The starting design is a 77-residue minibinder that lays its first and third helices against a largely helical face of formamidopyrimidine-DNA glycosylase from Alphaproteobacteria. All structures and binding outcomes here are computed predictions, not measurements.

Target: MPELPEVETVKNSLYPIIGKKILSINTSGKKFRITPPANFCNLLLNKRITDLTRRSKYILIHLEDENILVIHLGMSGKILLNTETHNNKHNHLEIDLTGDNRLIFNDARRFGLYTVIPGSEINTHNLFKNLGVEPLTPALNPGYLHKIFKNRAAPIKPLLMDASLIVGVGNIYAAESLFRAKISPLRAAKSLNEGEIATLCEMIKIILFEAIESGGSTLRDYVRSSGDIGYFQHKFKVYGRVGQECYICEEVILNNKMAGRSTFYCPKCQS

Starting design: MRRLLIRHNVFQFMPGSGDEEALERMVDVISDAVAKKDSEEEKSELVIRFMRLIIKLANRGASARTILDEVRKLARQ

This is the structural model for those sequences.
Amino acid sequence: MPELPEVETVKNSLYPIIGKKILSINTSGKKFRITPPANFCNLLLNKRITDLTRRSKYILIHLEDENILVIHLGMSGKILLNTETHNNKHNHLEIDLTGDNRLIFNDARRFGLYTVIPGSEINTHNLFKNLGVEPLTPALNPGYLHKIFKNRAAPIKPLLMDASLIVGVGNIYAAESLFRAKISPLRAAKSLNEGEIATLCEMIKIILFEAIESGGSTLRDYVRSSGDIGYFQHKFKVYGRVGQECYICEEVILNNKMAGRSTFYCPKCQS
Amino acid sequence: MRRLLIRHNVFQFMPGSGDEEALERMVDVISDAVAKKDSEEEKSELVIRFMRLIIKLANRGASARTILDEVRKLARQ
């Protein structure tokens, strides 16, 4: 499943569409978990794209009238810019833009979505209203982490993955962040001291940014075949490495199931 | 394209609270240093070094001007 870095990478690859005008829209008519408004195509037609942003795992394409085209990739979704797909049966949204640009949303499993939402309604919409803080902004800070951890006896890792608290941190980046912070995923959240919280906050931001940067200069290739976490998987220190030696201390990486999810950690480096 | 991403990242971590001139200077300093590198791998590694520094100092409550001074020092290495 795409986490924040993979969605941000796709959003960054779409930068060339800013300033372009929508000339035509075609949909497959296939059902998704959200049904766009009946006038979806009319709301988009002839509108100029003014900006691209991301919230959680949603890509937000801002239009000149302040409507926002919202796309979620789900598990198998791709956004293709000026390229063809090997299996066009799964093309569900096709947009022609000025300058001979063509945007395609392809989703074989249809676990994603697309819709249009007025910009003034975005923060109260059901898709967005209960989302936690963006970790790559000052909204994630040591004070915030202290607040959400101080009364929680639950282990730290599931709290990092709770999208109502922090968006975009999944099983991979929670495990890798905790390794870099030298914090056991089994620690009760309230047991973290001020120094550990500050370090964890810092490591979450650093690892998410490094993951995004690992797709940087080759980003256009990922737009054409996205769904892969790119080159960052070669930098994993613990994730998926159960039974292998820790690169720091040579102790064996362990796997512990937490809330039905595999949790990888080094028992010597992380306490 | 790279300068635009550097600007996005600097402004994303450092809210628009008061010292936009310092933020723009950070973007200039980082972009100039990165442009001197020969490969995209080297450029990416240097961007990561700058952003690690910014993230660390911002988490500690440093001002934008303090961070700019440190960014300038890193660029001279």

Binder helix 1 runs past the target's Glu8, Asn12, Tyr15 and Leu136. Helix 3 follows the target helix from Cys201 to Glu213, covering hydrophobic Ile206 and Phe209 among several glutamates.

Against the target, the Met1Thr+Leu4Met+Asn9Met+Ser44His variant is predicted to perform far worse than the starting design. Binder positions 1 and 4 both leave target Tyr15, and His44 trades a hydrogen bond with target Glu213 for one with Lys235. Met9 reaches target Leu136, apparently too little compensation.

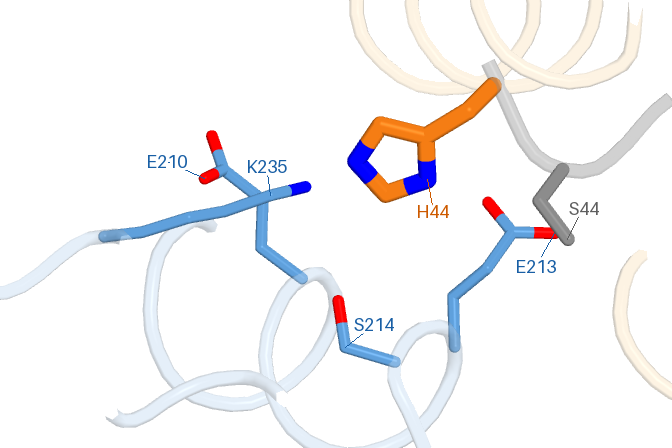
Ser44His near target Glu213 and Lys235, with the old side chain gray, the new one orange and target residues blue. Only one of the repeated predictions is pictured each time, with dashes for its possible hydrogen bonds; the text counts only contacts that most of the models share.

According to the structural model, Phe13Ile+Glu40Tyr+Arg52Asn+Asn59Arg greatly decreases binding. The variant cannot be placed reliably, so its contacts offer no explanation. It does remove the arginine that paired with target Glu210 and put a long, charged side chain where Asn59 met target Cys201.

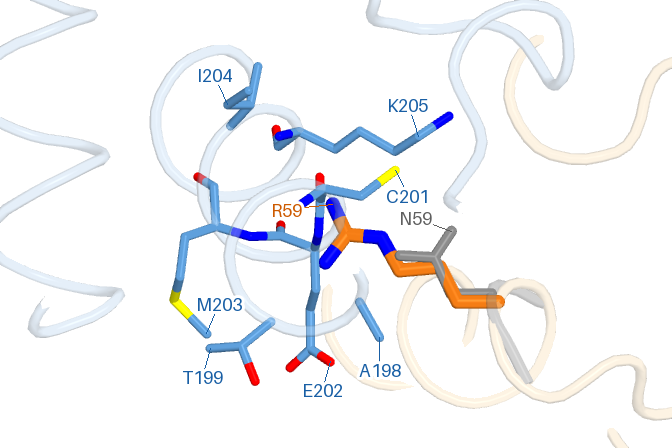
Asn59Arg, overlaid on the earlier pose, near target Cys201, Glu202 and Lys205.

The Arg2Trp+Phe13Leu+Glu40Val+Ile55Lys variant probably binds much less strongly. Its placement is also uncertain. Tryptophan cannot keep Arg2's salt bridge to target Glu213, and Lys55 would bring a positive charge against target Lys205 and Ile206; either could contribute.

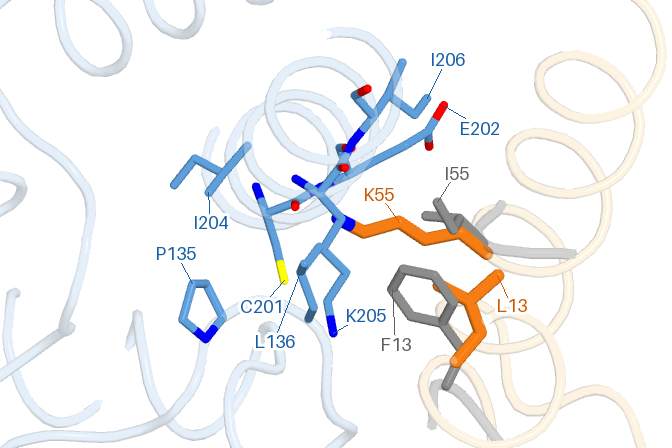
Ile55Lys and Phe13Leu, overlaid on the earlier pose, near target Leu136, Lys205 and Ile206.

Carrying Leu4Pro+Phe13Met, the binder improves in predicted binding and becomes the running best. Pro4 still rests on target Tyr15, while Met13 keeps target Leu136 but gives up Lys205. The contacts do not explain the gain, though proline often suits the first turn of a helix.

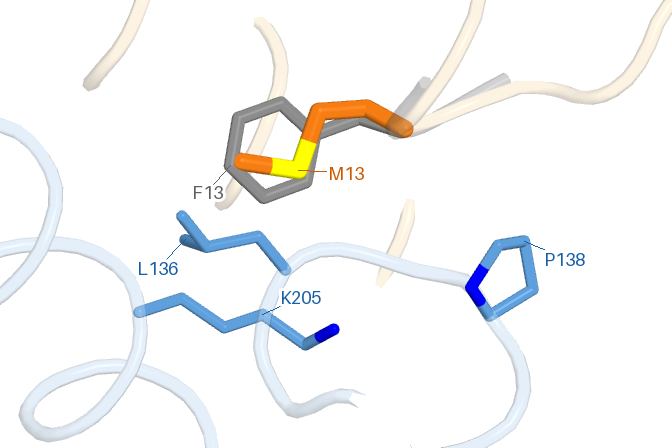
Phe13Met beside target Leu136, Pro138 and Lys205.

The Leu5Tyr+Glu45Ser variant is expected to perform on par with the running best, and is not kept. Tyr5 leaves target Asn12 for Phe209, Ile212 and a hydrogen bond with Glu213. Binder Ile48 meanwhile loses Phe209, possibly offsetting this. Position 45 makes no lasting contact either way.

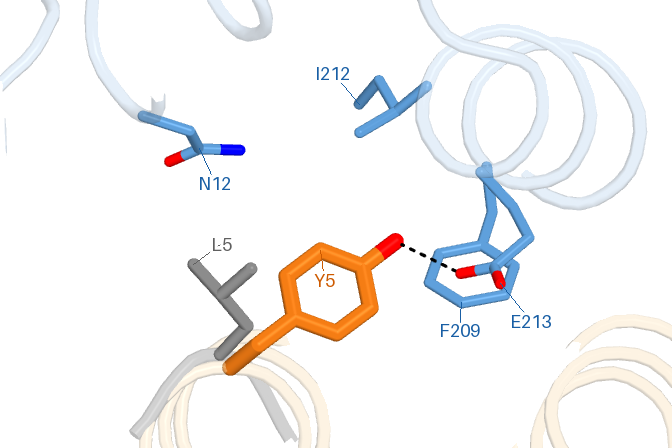
Leu5Tyr among target Asn12, Phe209, Ile212 and Glu213.

In the model, Asn9Tyr+Pro15Ala+Val47Thr+Lys56Arg increases binding, and all four mutations are carried forward. Where Asn9 met only target Phe209, Tyr9 also lies against Glu8 and Ile212 and hydrogen-bonds to Glu8 and Asn12, while binder His8 loses its bond to Glu8. The other three positions keep their partners. Tyrosine's ring and hydroxyl seem suited to this partly polar site, but its effect is not isolated.

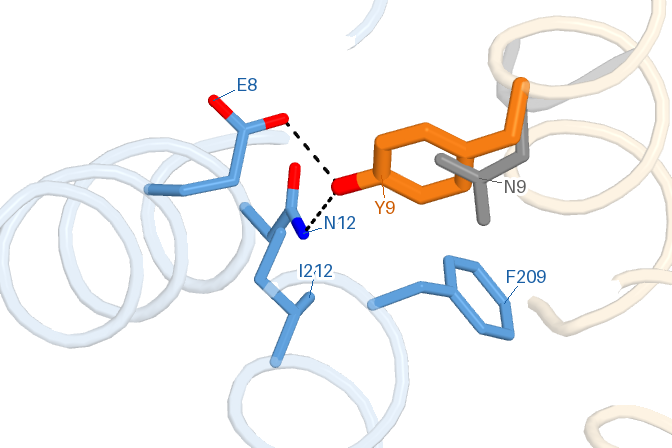
Asn9Tyr among target Glu8, Asn12, Phe209 and Ile212.

The Met1Ala+Tyr9Trp+Thr47Val+Ile48Trp variant probably binds far less strongly than the running best. Both tryptophans find hydrophobic partners, but position 9 loses its hydrogen bonds, and the binder's N-terminal end lets go of target Asn12, Tyr15 and Glu213. The added bulk may unseat helix 1.

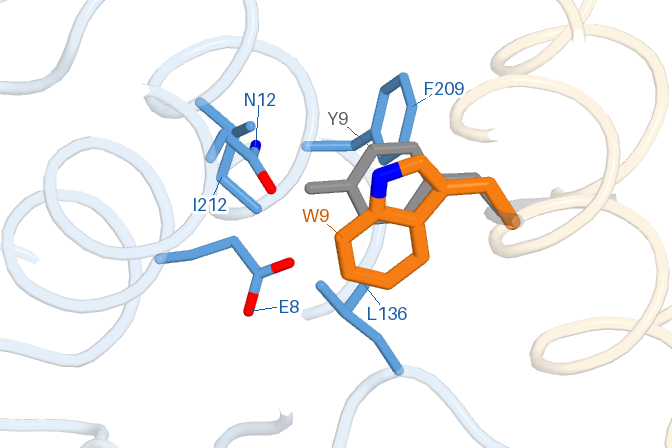
Tyr9Trp near target Glu8, Asn12, Leu136 and Phe209.

With Leu5Phe+Arg52Tyr+Arg56Asn, modelled binding is essentially unchanged, and the running best stands. Phe5 shifts to target Phe209, Ile212 and Glu213, as tyrosine did. Tyr52 rests on target Met203 and Ile206, shedding both the Glu210 salt bridge and a close approach to target Arg180, effects that may cancel. Asn56 hydrogen-bonds to target Glu202.

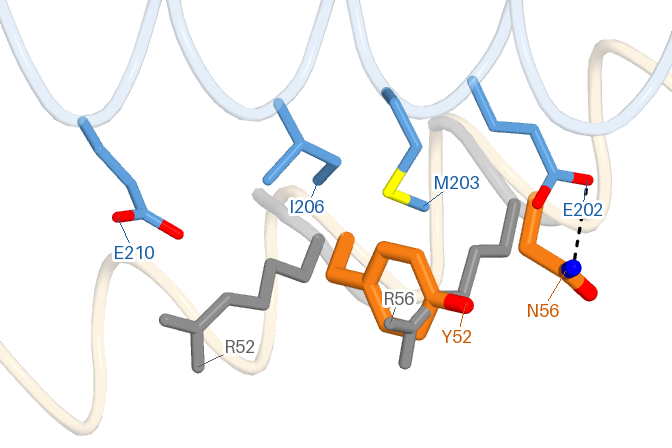
Arg52Tyr and Arg56Asn along target Glu202, Met203, Ile206 and Glu210.

Against the target, Gln12Lys+Met13Ile+Ala15Tyr+Arg60Gln is predicted to match the running best, and is set aside. Lys12 keeps target Leu136 and Thr137 but sits near the target's positive Arg54. Ile13 loses the contact Met13 now makes with target Phe209, while the new tyrosine stays on target Pro138. This edge of the interface appears tolerant.

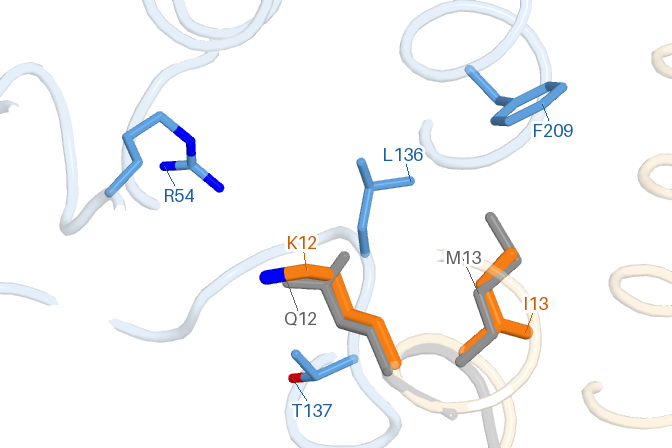
Gln12Lys and Met13Ile near target Arg54, Leu136, Thr137 and Phe209.

According to the model, Tyr9Phe+Gln12Ala+Ala15Ser+Arg56Glu sharply decreases binding. Phe9 lacks the hydroxyl to bond with target Glu8 and Asn12, Ala12 and Ser15 only graze the target loop around Thr137, and Glu56 faces the like charge of target Glu202. Binder Pro4, Leu5 and Met13 also lose contacts, so the cost may be cumulative.

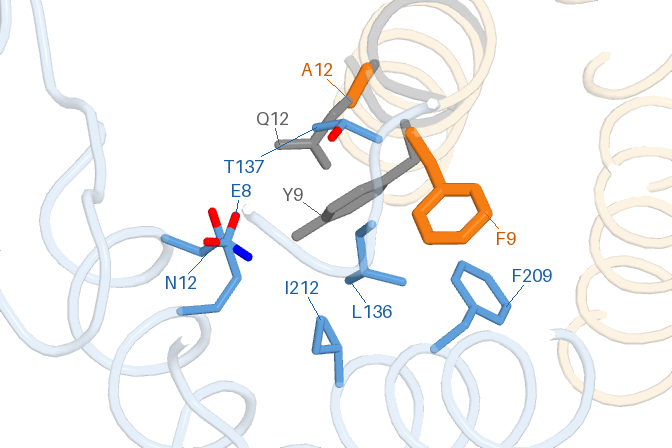
Tyr9Phe and Gln12Ala near target Glu8, Asn12, Leu136 and Thr137.

The Tyr9Asn+Met13Val+Ile48Lys+Arg52Leu variant is expected to bind much less strongly. Lys48 takes over the salt bridge to target Glu210 from position 52, but leaves target Phe209 and approaches Lys235. Val13 also loses Phe209, and Tyr9's hydrogen bonds and Arg2's salt bridge disappear. Putting a charge at a hydrophobic position is one plausible cause among several.

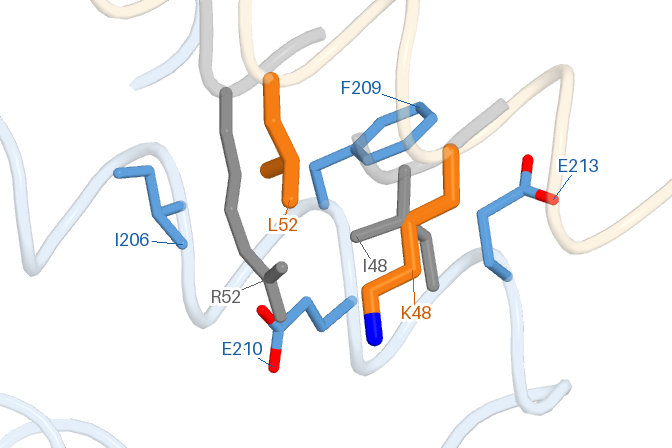
Ile48Lys and Arg52Leu beside target Ile206, Phe209 and Glu210.

Carrying Met51Phe+Arg52Thr+Asn59Ile, the binder improves in computed binding and becomes the running best. Asn59 only brushed the target, whereas Ile59 settles against its Pro142, Cys201, Glu202 and Lys205, whose carbon atoms plausibly favor a nonpolar partner. Thr52 keeps target Ile206, losing both the Glu210 salt bridge and the likely repulsion from Arg180. Phe51 stays on target Phe209.

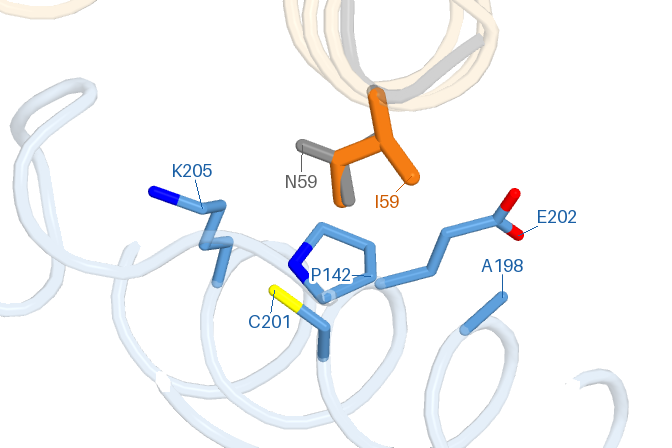
Asn59Ile among target Pro142, Cys201, Glu202 and Lys205.

The Phe51Met+Ile59Val variant performs on par with the running best in the prediction, and is not adopted. Both positions retain their target partners. This suggests that the preceding gain owes more to position 52 or 59 than to the ring at 51.

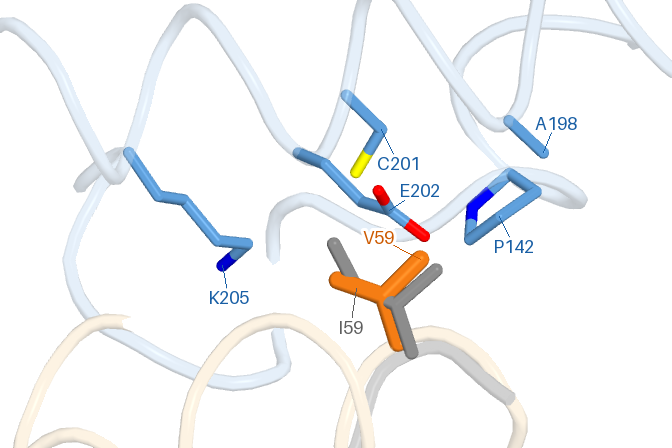
Ile59Val among target Pro142, Cys201, Glu202 and Lys205.

In the model, Tyr9Ser+Ile48Val leaves binding about the same, so the running best stays. Val48 keeps target Phe209, Glu210 and Glu213. Ser9 loses tyrosine's hydrogen bonds, while binder His8 regains its bond to target Glu8. Tyr9 thus seems dispensable here, which cautions against blaming earlier losses on its replacement alone.

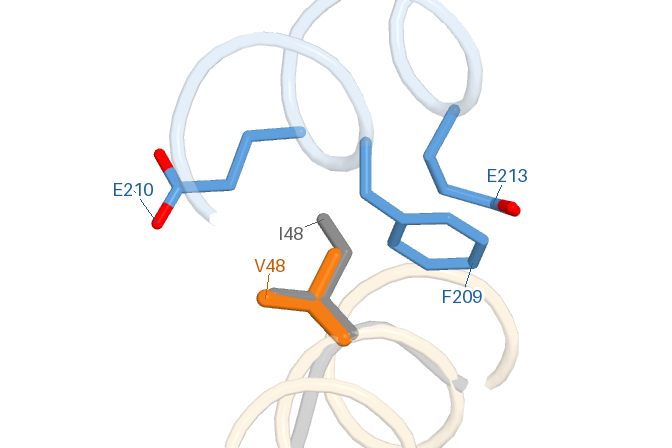
Ile48Val beside target Phe209, Glu210 and Glu213.

The Arg2His+Leu5Met+His8Leu+Arg56Glu variant probably binds as strongly as the running best, and is not retained. Salt bridges to target Glu213 and Glu202 vanish, and Glu56 again sits by a like charge, while positions 5 and 8 change little. Binder Met1 gains target Phe209 and Glu213, which may compensate, or those salt bridges may simply contribute little.

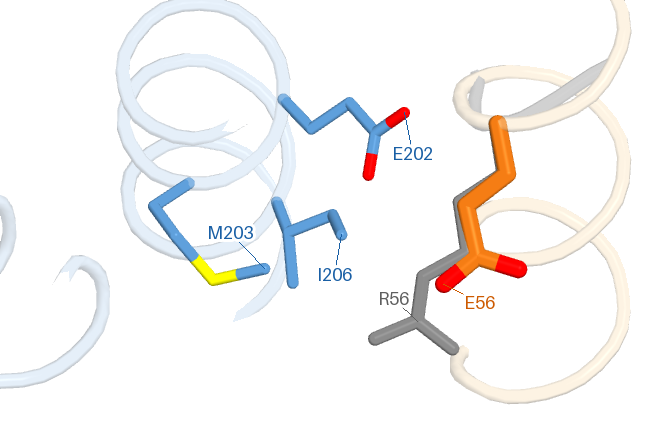
Arg56Glu near target Glu202, Met203 and Ile206.

With Arg2Lys+Pro4Ala+Ile48Val+Ile59Thr, the binder is about unchanged in predicted binding, and the running best holds. Lys2 preserves the salt bridge to target Glu213, and Ala4 and Val48 keep their partners. Thr59, branched like isoleucine, loses only target Lys205.

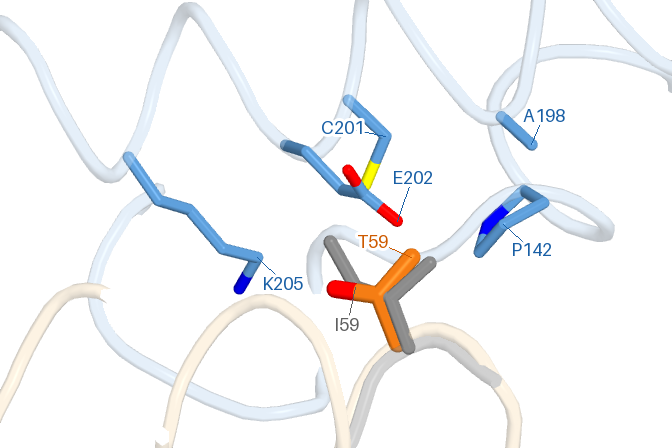
Ile59Thr among target Pro142, Cys201, Glu202 and Lys205.

The best design overall carries Leu4Pro+Asn9Tyr+Phe13Met+Pro15Ala+Val47Thr+Met51Phe+Arg52Thr+Lys56Arg+Asn59Ile. It is predicted to bind far better than the start, with a confidently modelled interface.

Final design: MRRPLIRHYVFQMMAGSGDEEALERMVDVISDAVAKKDSEEEKSELTIRFFTLIIRLAIRGASARTILDEVRKLARQ

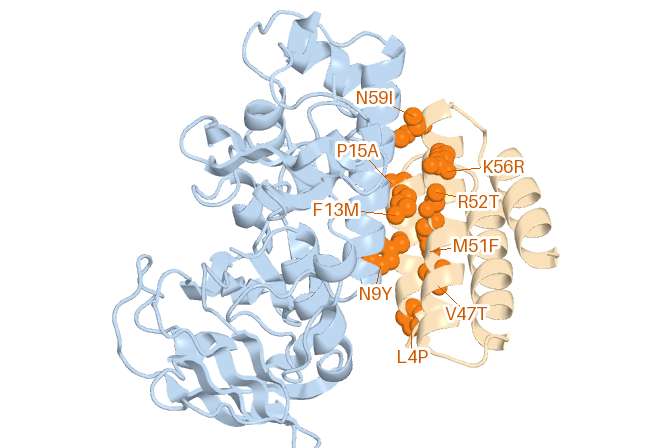
The final complex, with the target pale blue, the binder pale orange and mutated side chains as orange spheres.

The predictions favor a binder whose helix 3 covers target Ile206 and Phe209 with uncharged, mostly hydrophobic side chains: isoleucine or valine at 48, phenylalanine or methionine at 51, threonine at 52 and isoleucine at 55. At binder position 59, isoleucine, valine or threonine suits the patch around target Pro142 and Cys201.

On helix 1, they favor proline or alanine at 4 against target Tyr15, and methionine at 13 near target Leu136. Binder Tyr9 links target Glu8 and Asn12, although serine is tolerated in the final background. Positive residues at binder positions 2 and 56 complement the target's glutamates but appear optional, and aromatic residues at 5 bring no evident gain.

The changes to avoid are inferred only from combined mutations: lysine at binder position 48 or 55, arginine at 59, tryptophans at both 9 and 48, and combinations that strip several helix 1 contacts at once, particularly those with target Asn12 and Tyr15 together.